# Substitutions in a minibinder against a gammaproteobacterial addiction toxin

The starting design is a 66-residue minibinder that lays its first helix across the target, the toxin of an addiction system from Gammaproteobacteria. All structures and binding effects described here are computed, not measured in a laboratory.

Target: MSNLSALVGAVLFAWLPEDEHPHQPGPKYRPVLVIDADPEGKRVCLAYGTSQRVDQNGKGEITFRKDEINGLTKDTKFCLGKTKWVPVAPEYLSKTKTAGGLTVLGMTPRNRTDDLVDRLEEVADL

Starting design: NMILRILRPPLAALFITELYLKIEIFKVKVPGSGGEAKRKVRNLEAQTKTIQEKIEIVEKLIKENQ

Folding the sequences together gives this model.
Amino acid sequence: MSNLSALVGAVLFAWLPEDEHPHQPGPKYRPVLVIDADPEGKRVCLAYGTSQRVDQNGKGEITFRKDEINGLTKDTKFCLGKTKWVPVAPEYLSKTKTAGGLTVLGMTPRNRTDDLVDRLEEVADL
Amino acid sequence: NMILRILRPPLAALFITELYLKIEIFKVKVPGSGGEAKRKVRNLEAQTKTIQEKIEIVEKLIKENQ
């Protein structure tokens, strides 16, 4: 397992691209969930996170409460069908966009692993 | 407690590995249903079982030292 693959299941902040401009950093630094990694391509697959409607989980959605993940300040829902591949680069993953490391909030708790996989299976056509 | 400080980092690494393996199994199942896919799934499941056995050992040691 590579160092990049160890990020799978991490909750972090990213300038997640919008659908309208999928190949550039997005306008908001927001919570995302890492659902895949491509070490050769130096990319990670990020699922969209929101603190809105966290009690309403549809197909392929998973909510972590703020007490499940140390770095979360709000309950956060991750939409596993809303994903983007991004380069592992400061423009996408650093708060300043220019330098610095990842802002990792925590890892998917072990007791939520099977739920995460079940929710990924619901959106497998992606 | 020094034993807990020694054991918790490897336990966290084992949990990360378990999740990674479960995601890899999911990924192999999506594109294929053939014999190669089934063999890859069996291999990944064996690796997952080994990781889970290691987790059990480490969790037992942690519990005994709390």

Along that helix, Ile16, Leu19, Tyr20 and Ile23 cover an uncharged target surface that includes Met1, Val8, Met107 and Thr113, while Phe26 lies against target Leu120, Glu121 and Ala124. Binder Glu18, Lys22 and Lys27 form salt bridges with target Arg110, Asp114 and Asp36, respectively. Arg110 also meets binder Phe15 and, from the second helix, Ile55 and Glu59.

## Y20F

Y20F leaves predicted binding about the same. Either ring touches target Met1 and Ser5, suggesting that the hydroxyl adds little. The starting design remains the running best.

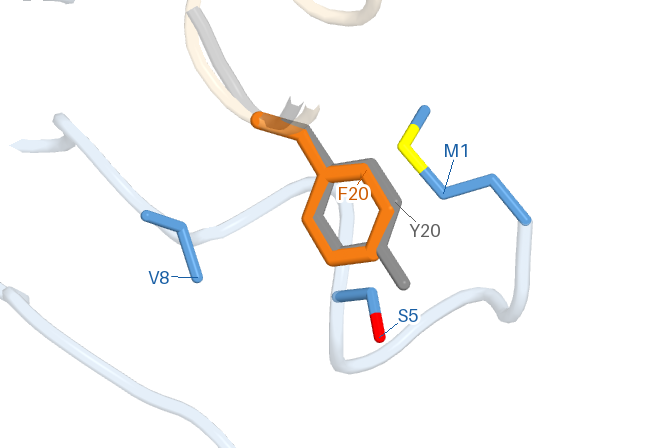
Y20F with target Met1, Ser5 and Val8, showing the old side chain gray, the new one orange and target residues blue. Throughout, dashed lines are the polar contacts of just the one model drawn; some don't hold up in repeat predictions, and the text doesn't count them.

## F15Q+I16F+F26N

F15Q+I16F+F26N is predicted to weaken binding greatly. The variant cannot be placed reliably, so its contacts are unknown. Polar amides replace the rings that met target Arg110 and Leu120, probably sacrificing hydrophobic contact, while a bulkier residue 16 may crowd target Ala6 and Met107.

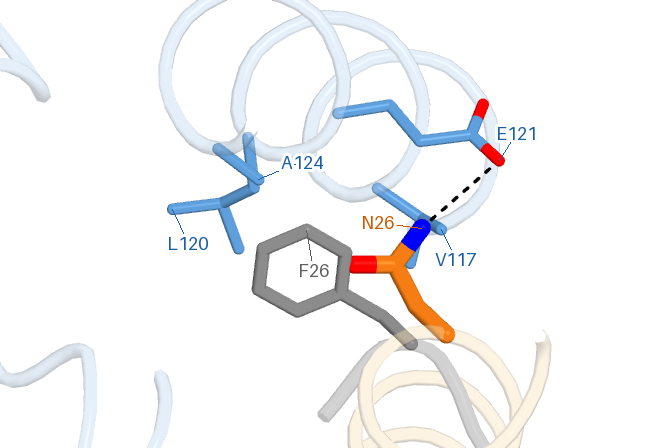
F26N with target Val117, Leu120, Glu121 and Ala124.

## E18T+Y20F+K22R+K27M

With E18T+Y20F+K22R+K27M, predicted binding is much weaker, and no dependable pose emerges. Threonine and methionine cannot form the salt bridges to target Arg110 and Asp36. Arginine keeps the charge facing target Asp114 but may fit differently.

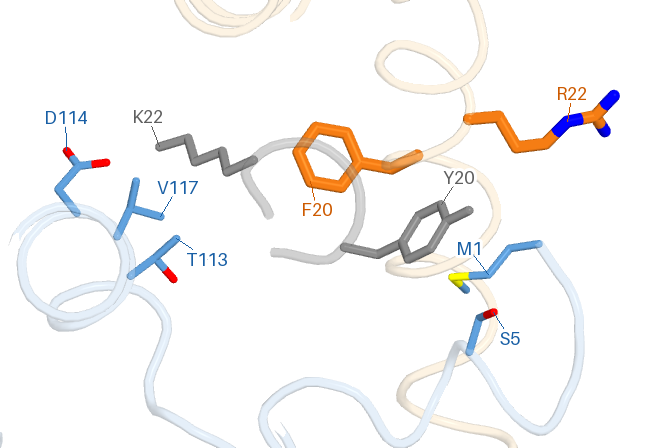
Y20F and K22R, overlaid on the earlier pose, with target Met1, Ser5, Thr113 and Asp114.

## K22V

K22V alone is expected to hurt badly. The lysine lay along target Thr113 and paired with Asp114, whereas valine is short, uncharged and less suited to a helix. Any of these differences could matter, as the variant's placement is uncertain.

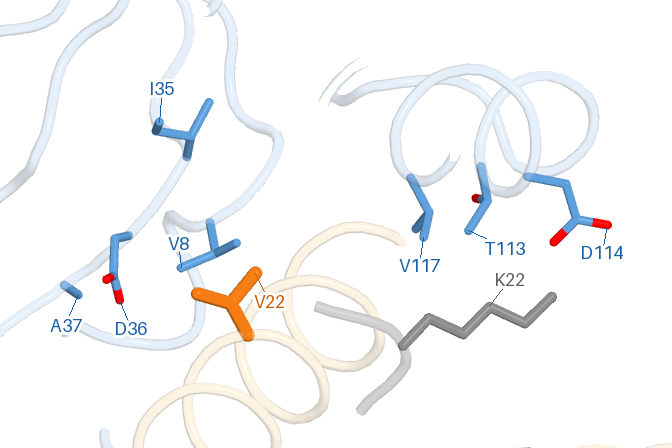
K22V, overlaid on the earlier pose, with target Thr113, Asp114 and Val117.

## Y20F+K27N+V41I+N43S

Y20F+K27N+V41I+N43S is expected to be a stronger binder and becomes the running best. Binder Asn27 trades the lysine's salt bridge for hydrogen bonds to target Asp36 and the backbone of Ile35. Binder Phe20 adds a contact with target Val8, and Leu19 gains one with target Met107. Binder positions 41 and 43 make no lasting contact before or after. The hydrogen bonds are a plausible cause, since Y20F alone was neutral, but no variant isolates them.

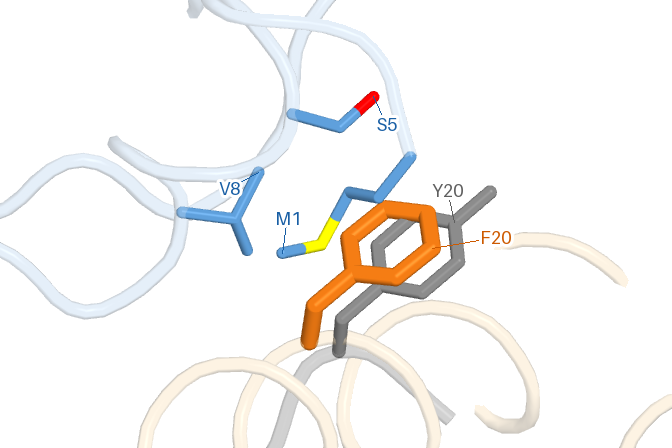
Y20F with target Met1, Ser5 and Val8.

## F15H+E18F+L19I+E59N

Predicted binding is far weaker for F15H+E18F+L19I+E59N, whose pose is unresolved. Target Arg110 loses both acidic partners and sees its neighbouring ring turn polar. Isoleucine may also fit poorly where binder Leu19 nestled among target Gly9, Met107, Thr108 and Thr113.

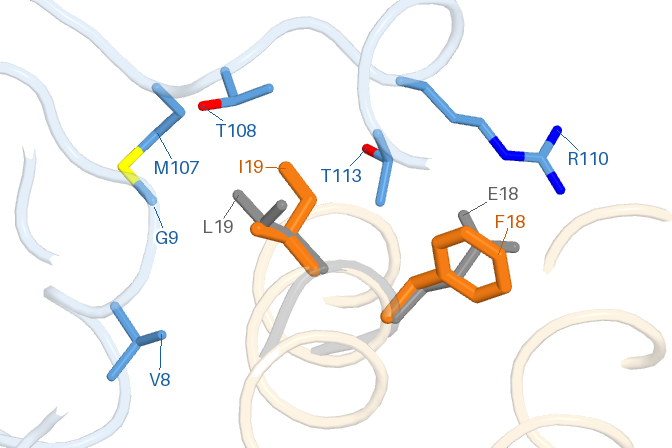
L19I and E18F, overlaid on the earlier pose, with target Gly9, Met107, Arg110 and Thr113.

## T17L+E18L+F20Y+N27F

T17L+E18L+F20Y+N27F is predicted to weaken binding sharply. Binder Thr17 only grazed target Met1, and tyrosine at 20 was tolerated earlier. Although no reliable pose is available, the likelier costs are the salt bridge to target Arg110 and the hydrogen bonds to Ile35 and Asp36, which nonpolar side chains cannot supply.

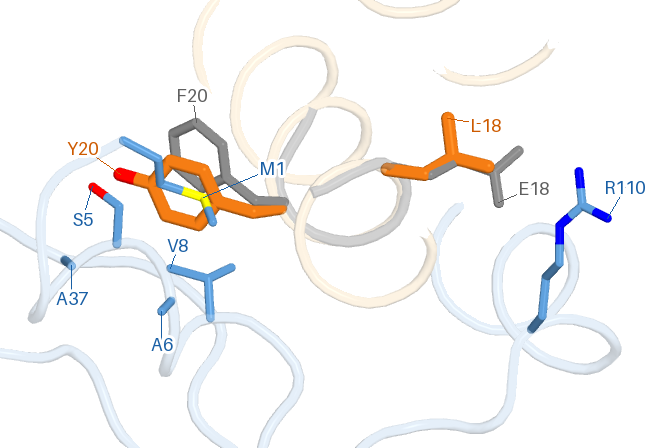
F20Y and E18L, overlaid on the earlier pose, with target Met1, Ser5, Val8 and Arg110.

## P31A+T48I+I51T

P31A+T48I+I51T is expected to help and is carried forward. None of these positions holds a target contact, before or after. Elsewhere, binder Lys29 gains a salt bridge with target Glu121 and touches Leu126, while binder Leu19 loses target Met107. Removing a proline may steady the end of the first helix near Lys29, though the three effects cannot be separated.

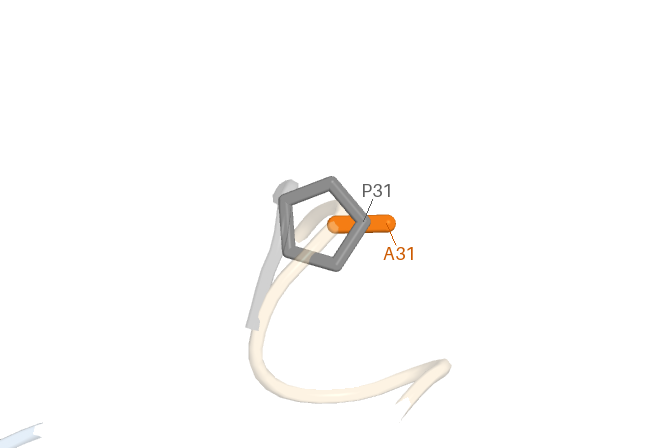
P31A, with no target residue near enough to draw.

## F15L+E18Q+F20L+I23K

F15L+E18Q+F20L+I23K is expected to be a much weaker binder, with no trustworthy placement. Lysine brings a charge to where binder Ile23 met the nonpolar target Val8. Glutamine removes the charge paired with target Arg110, and the leucines probably cover Arg110 and Met1 less well than the rings did.

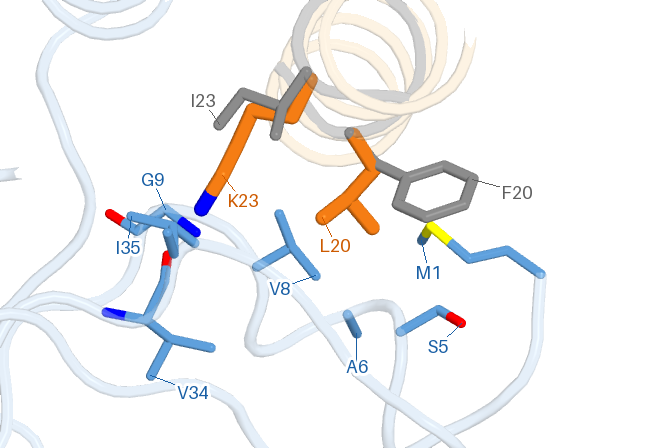
I23K and F20L, overlaid on the earlier pose, with target Met1, Ser5, Val8 and Ile35.

## E18Q+L19D+K29R+E59Q

E18Q+L19D+K29R+E59Q is expected to hurt severely and leaves the pose undetermined. Aspartate would put a charge in the leucine's site beside target Gly9, Thr108 and Thr113, probably at a high cost in shed water. Both acids near target Arg110 are neutralized, although binder Glu59 now only brushes it in the running best. Arginine preserves the charge facing target Glu121.

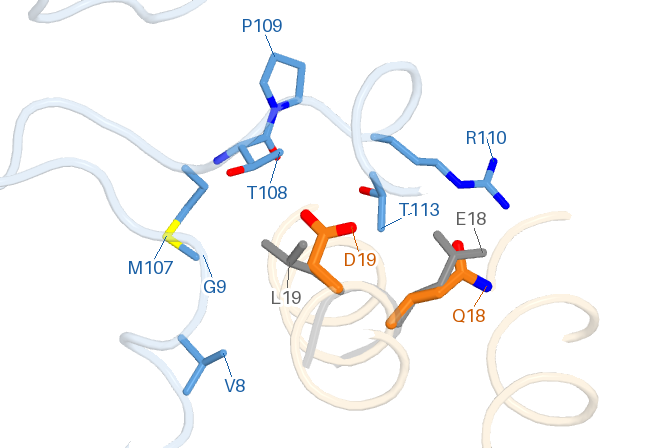
L19D and E18Q, overlaid on the earlier pose, with target Gly9, Thr108, Arg110 and Thr113.

## L19E+F20L+F26H

For L19E+F20L+F26H, predicted binding is far weaker, and the new contacts cannot be established. An acid again replaces binder Leu19. Hydrophobic contact probably also suffers from a smaller side chain at target Met1 and Val8 and a more polar ring at target Leu120 and Leu126.

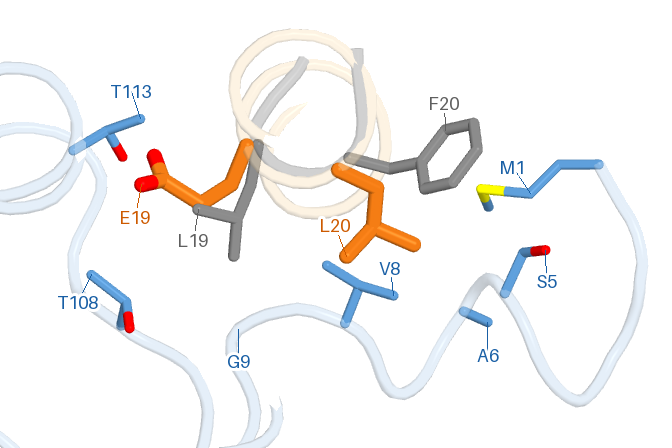
F20L and L19E, overlaid on the earlier pose, with target Met1, Val8, Gly9 and Thr113.

## P9A

P9A makes little difference to predicted binding and is not kept. Neither side chain engages the target steadily, and removing a proline evidently does not always help.

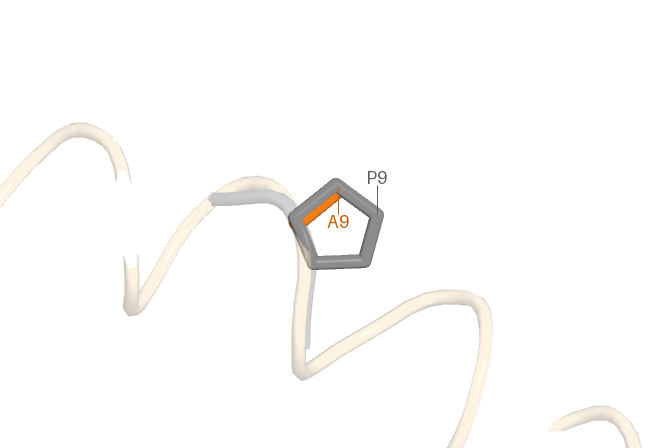
P9A, with no target residue close enough to show.

## A46S

Predicted binding is essentially unchanged by A46S, so the running best stands. This second-helix position has no persistent target contact with or without the hydroxyl.

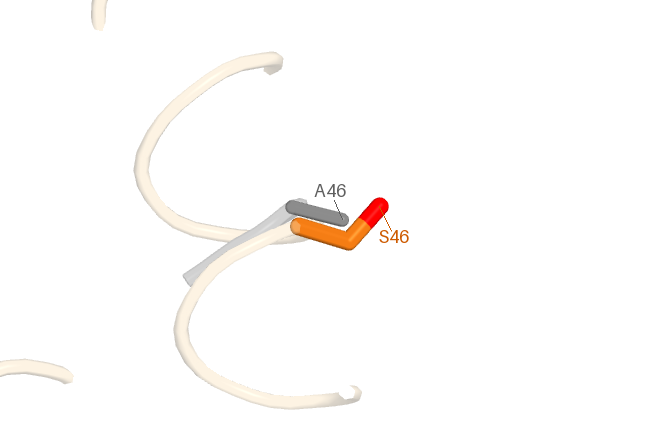
A46S, with no target residue within drawing range.

## E18V+F20D+I23L+F26E

E18V+F20D+I23L+F26E is predicted to weaken binding greatly, and no credible pose results. Acids replace two rings that covered hydrophobic surface, and binder Glu26 may be repelled by target Glu121. Valine cannot pair with target Arg110. These changes mask any effect of the milder I23L beside target Val8.

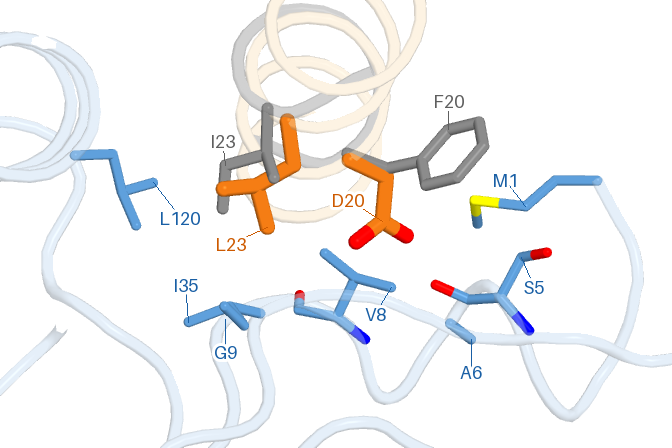
F20D and I23L, overlaid on the earlier pose, with target Met1, Ser5, Val8 and Ile35.

## L19M+K22F+I23H

L19M+K22F+I23H is expected to be a far weaker binder, and its position on the target is unclear. Like K22V, it removes the charge that paired with target Asp114. Histidine adds polarity beside target Val8, and flexible methionine may fill the leucine's site near target Gly9 less snugly.

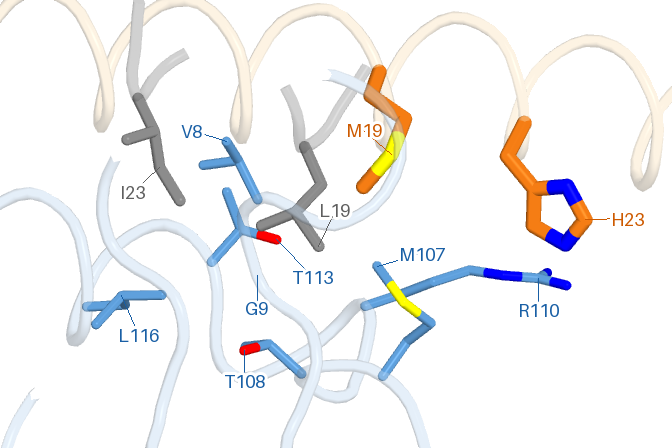
L19M and I23H with target Val8, Gly9, Met107 and Thr113.

## F15I+F26I+I55G+E59S

F15I+F26I+I55G+E59S is expected to hurt greatly, giving no well-defined complex. Binder positions 15, 55 and 59 all shrink around target Arg110, and glycine may loosen the second helix. Isoleucine may also fail to span the target patch from Leu120 to Leu126 as binder Phe26 did.

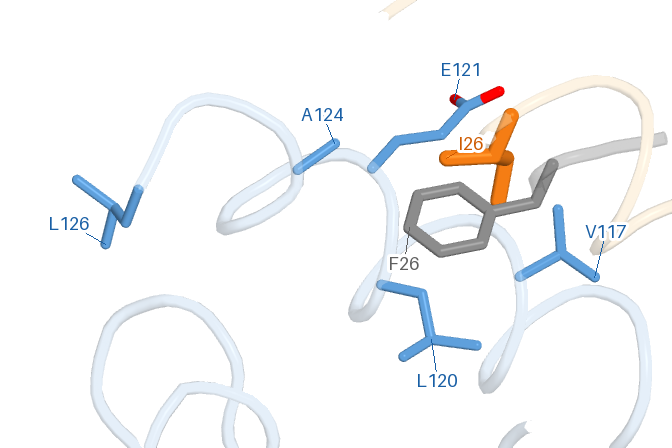
F26I with target Leu120, Glu121, Ala124 and Leu126.

## P10E

P10E is predicted to strengthen binding and is kept. Neither residue makes a stable target contact, but binder Leu19 regains target Met107. Replacing the proline may let the first helix settle better, although the contacts do not establish a cause.

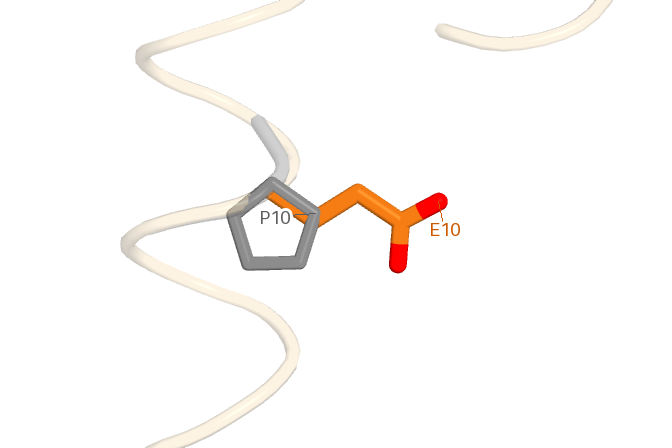
P10E, with no target residue near enough to draw.

## The final design and what the predictions favor

The overall best design carries P10E+Y20F+K27N+P31A+V41I+N43S+T48I+I51T. Its predicted binding is far stronger than that of the starting design, and its interface is modelled with confidence.

Final design: NMILRILRPELAALFITELFLKIEIFNVKVAGSGGEAKRKIRSLEAQIKTTQEKIEIVEKLIKENQ

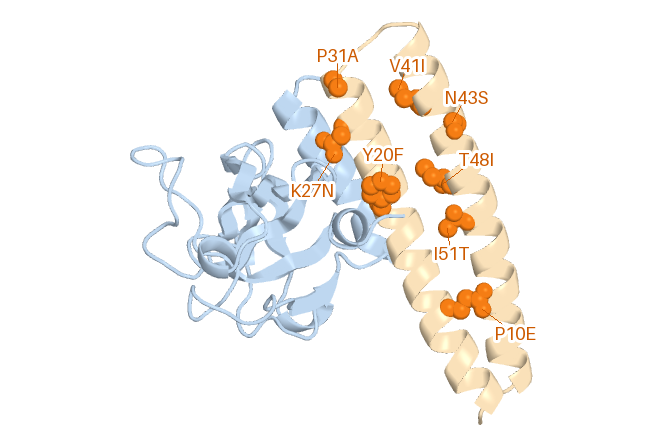
The final complex, with the target pale blue, the binder pale orange and the substituted side chains as orange spheres.

The predictions favor a binder helix with a hydrophobic face: Ile16 and Leu19 near target Met107, an aromatic ring at 20 over target Met1 and Ser5, Ile23 against target Val8, and Phe26 against target Leu120, Ala124 and Leu126. Binder Phe15 and Ile55 flank target Arg110.

Around that face, they favor matched polar partners: binder Glu18 for target Arg110, Lys22 for target Asp114, Asn27 for target Ile35 and Asp36, and Lys29 for target Glu121. Of these, only Lys22 is tested by a single substitution. Positions outside the interface can also improve predicted binding, as glutamate at binder position 10 shows.

The changes to avoid are removing the charge at binder position 18 or 22, adding charge at 19, 20, 23 or 26, and replacing the phenylalanines at 15 and 26 with smaller or polar residues. Most of these warnings rest on combined substitutions, so each position's share remains uncertain.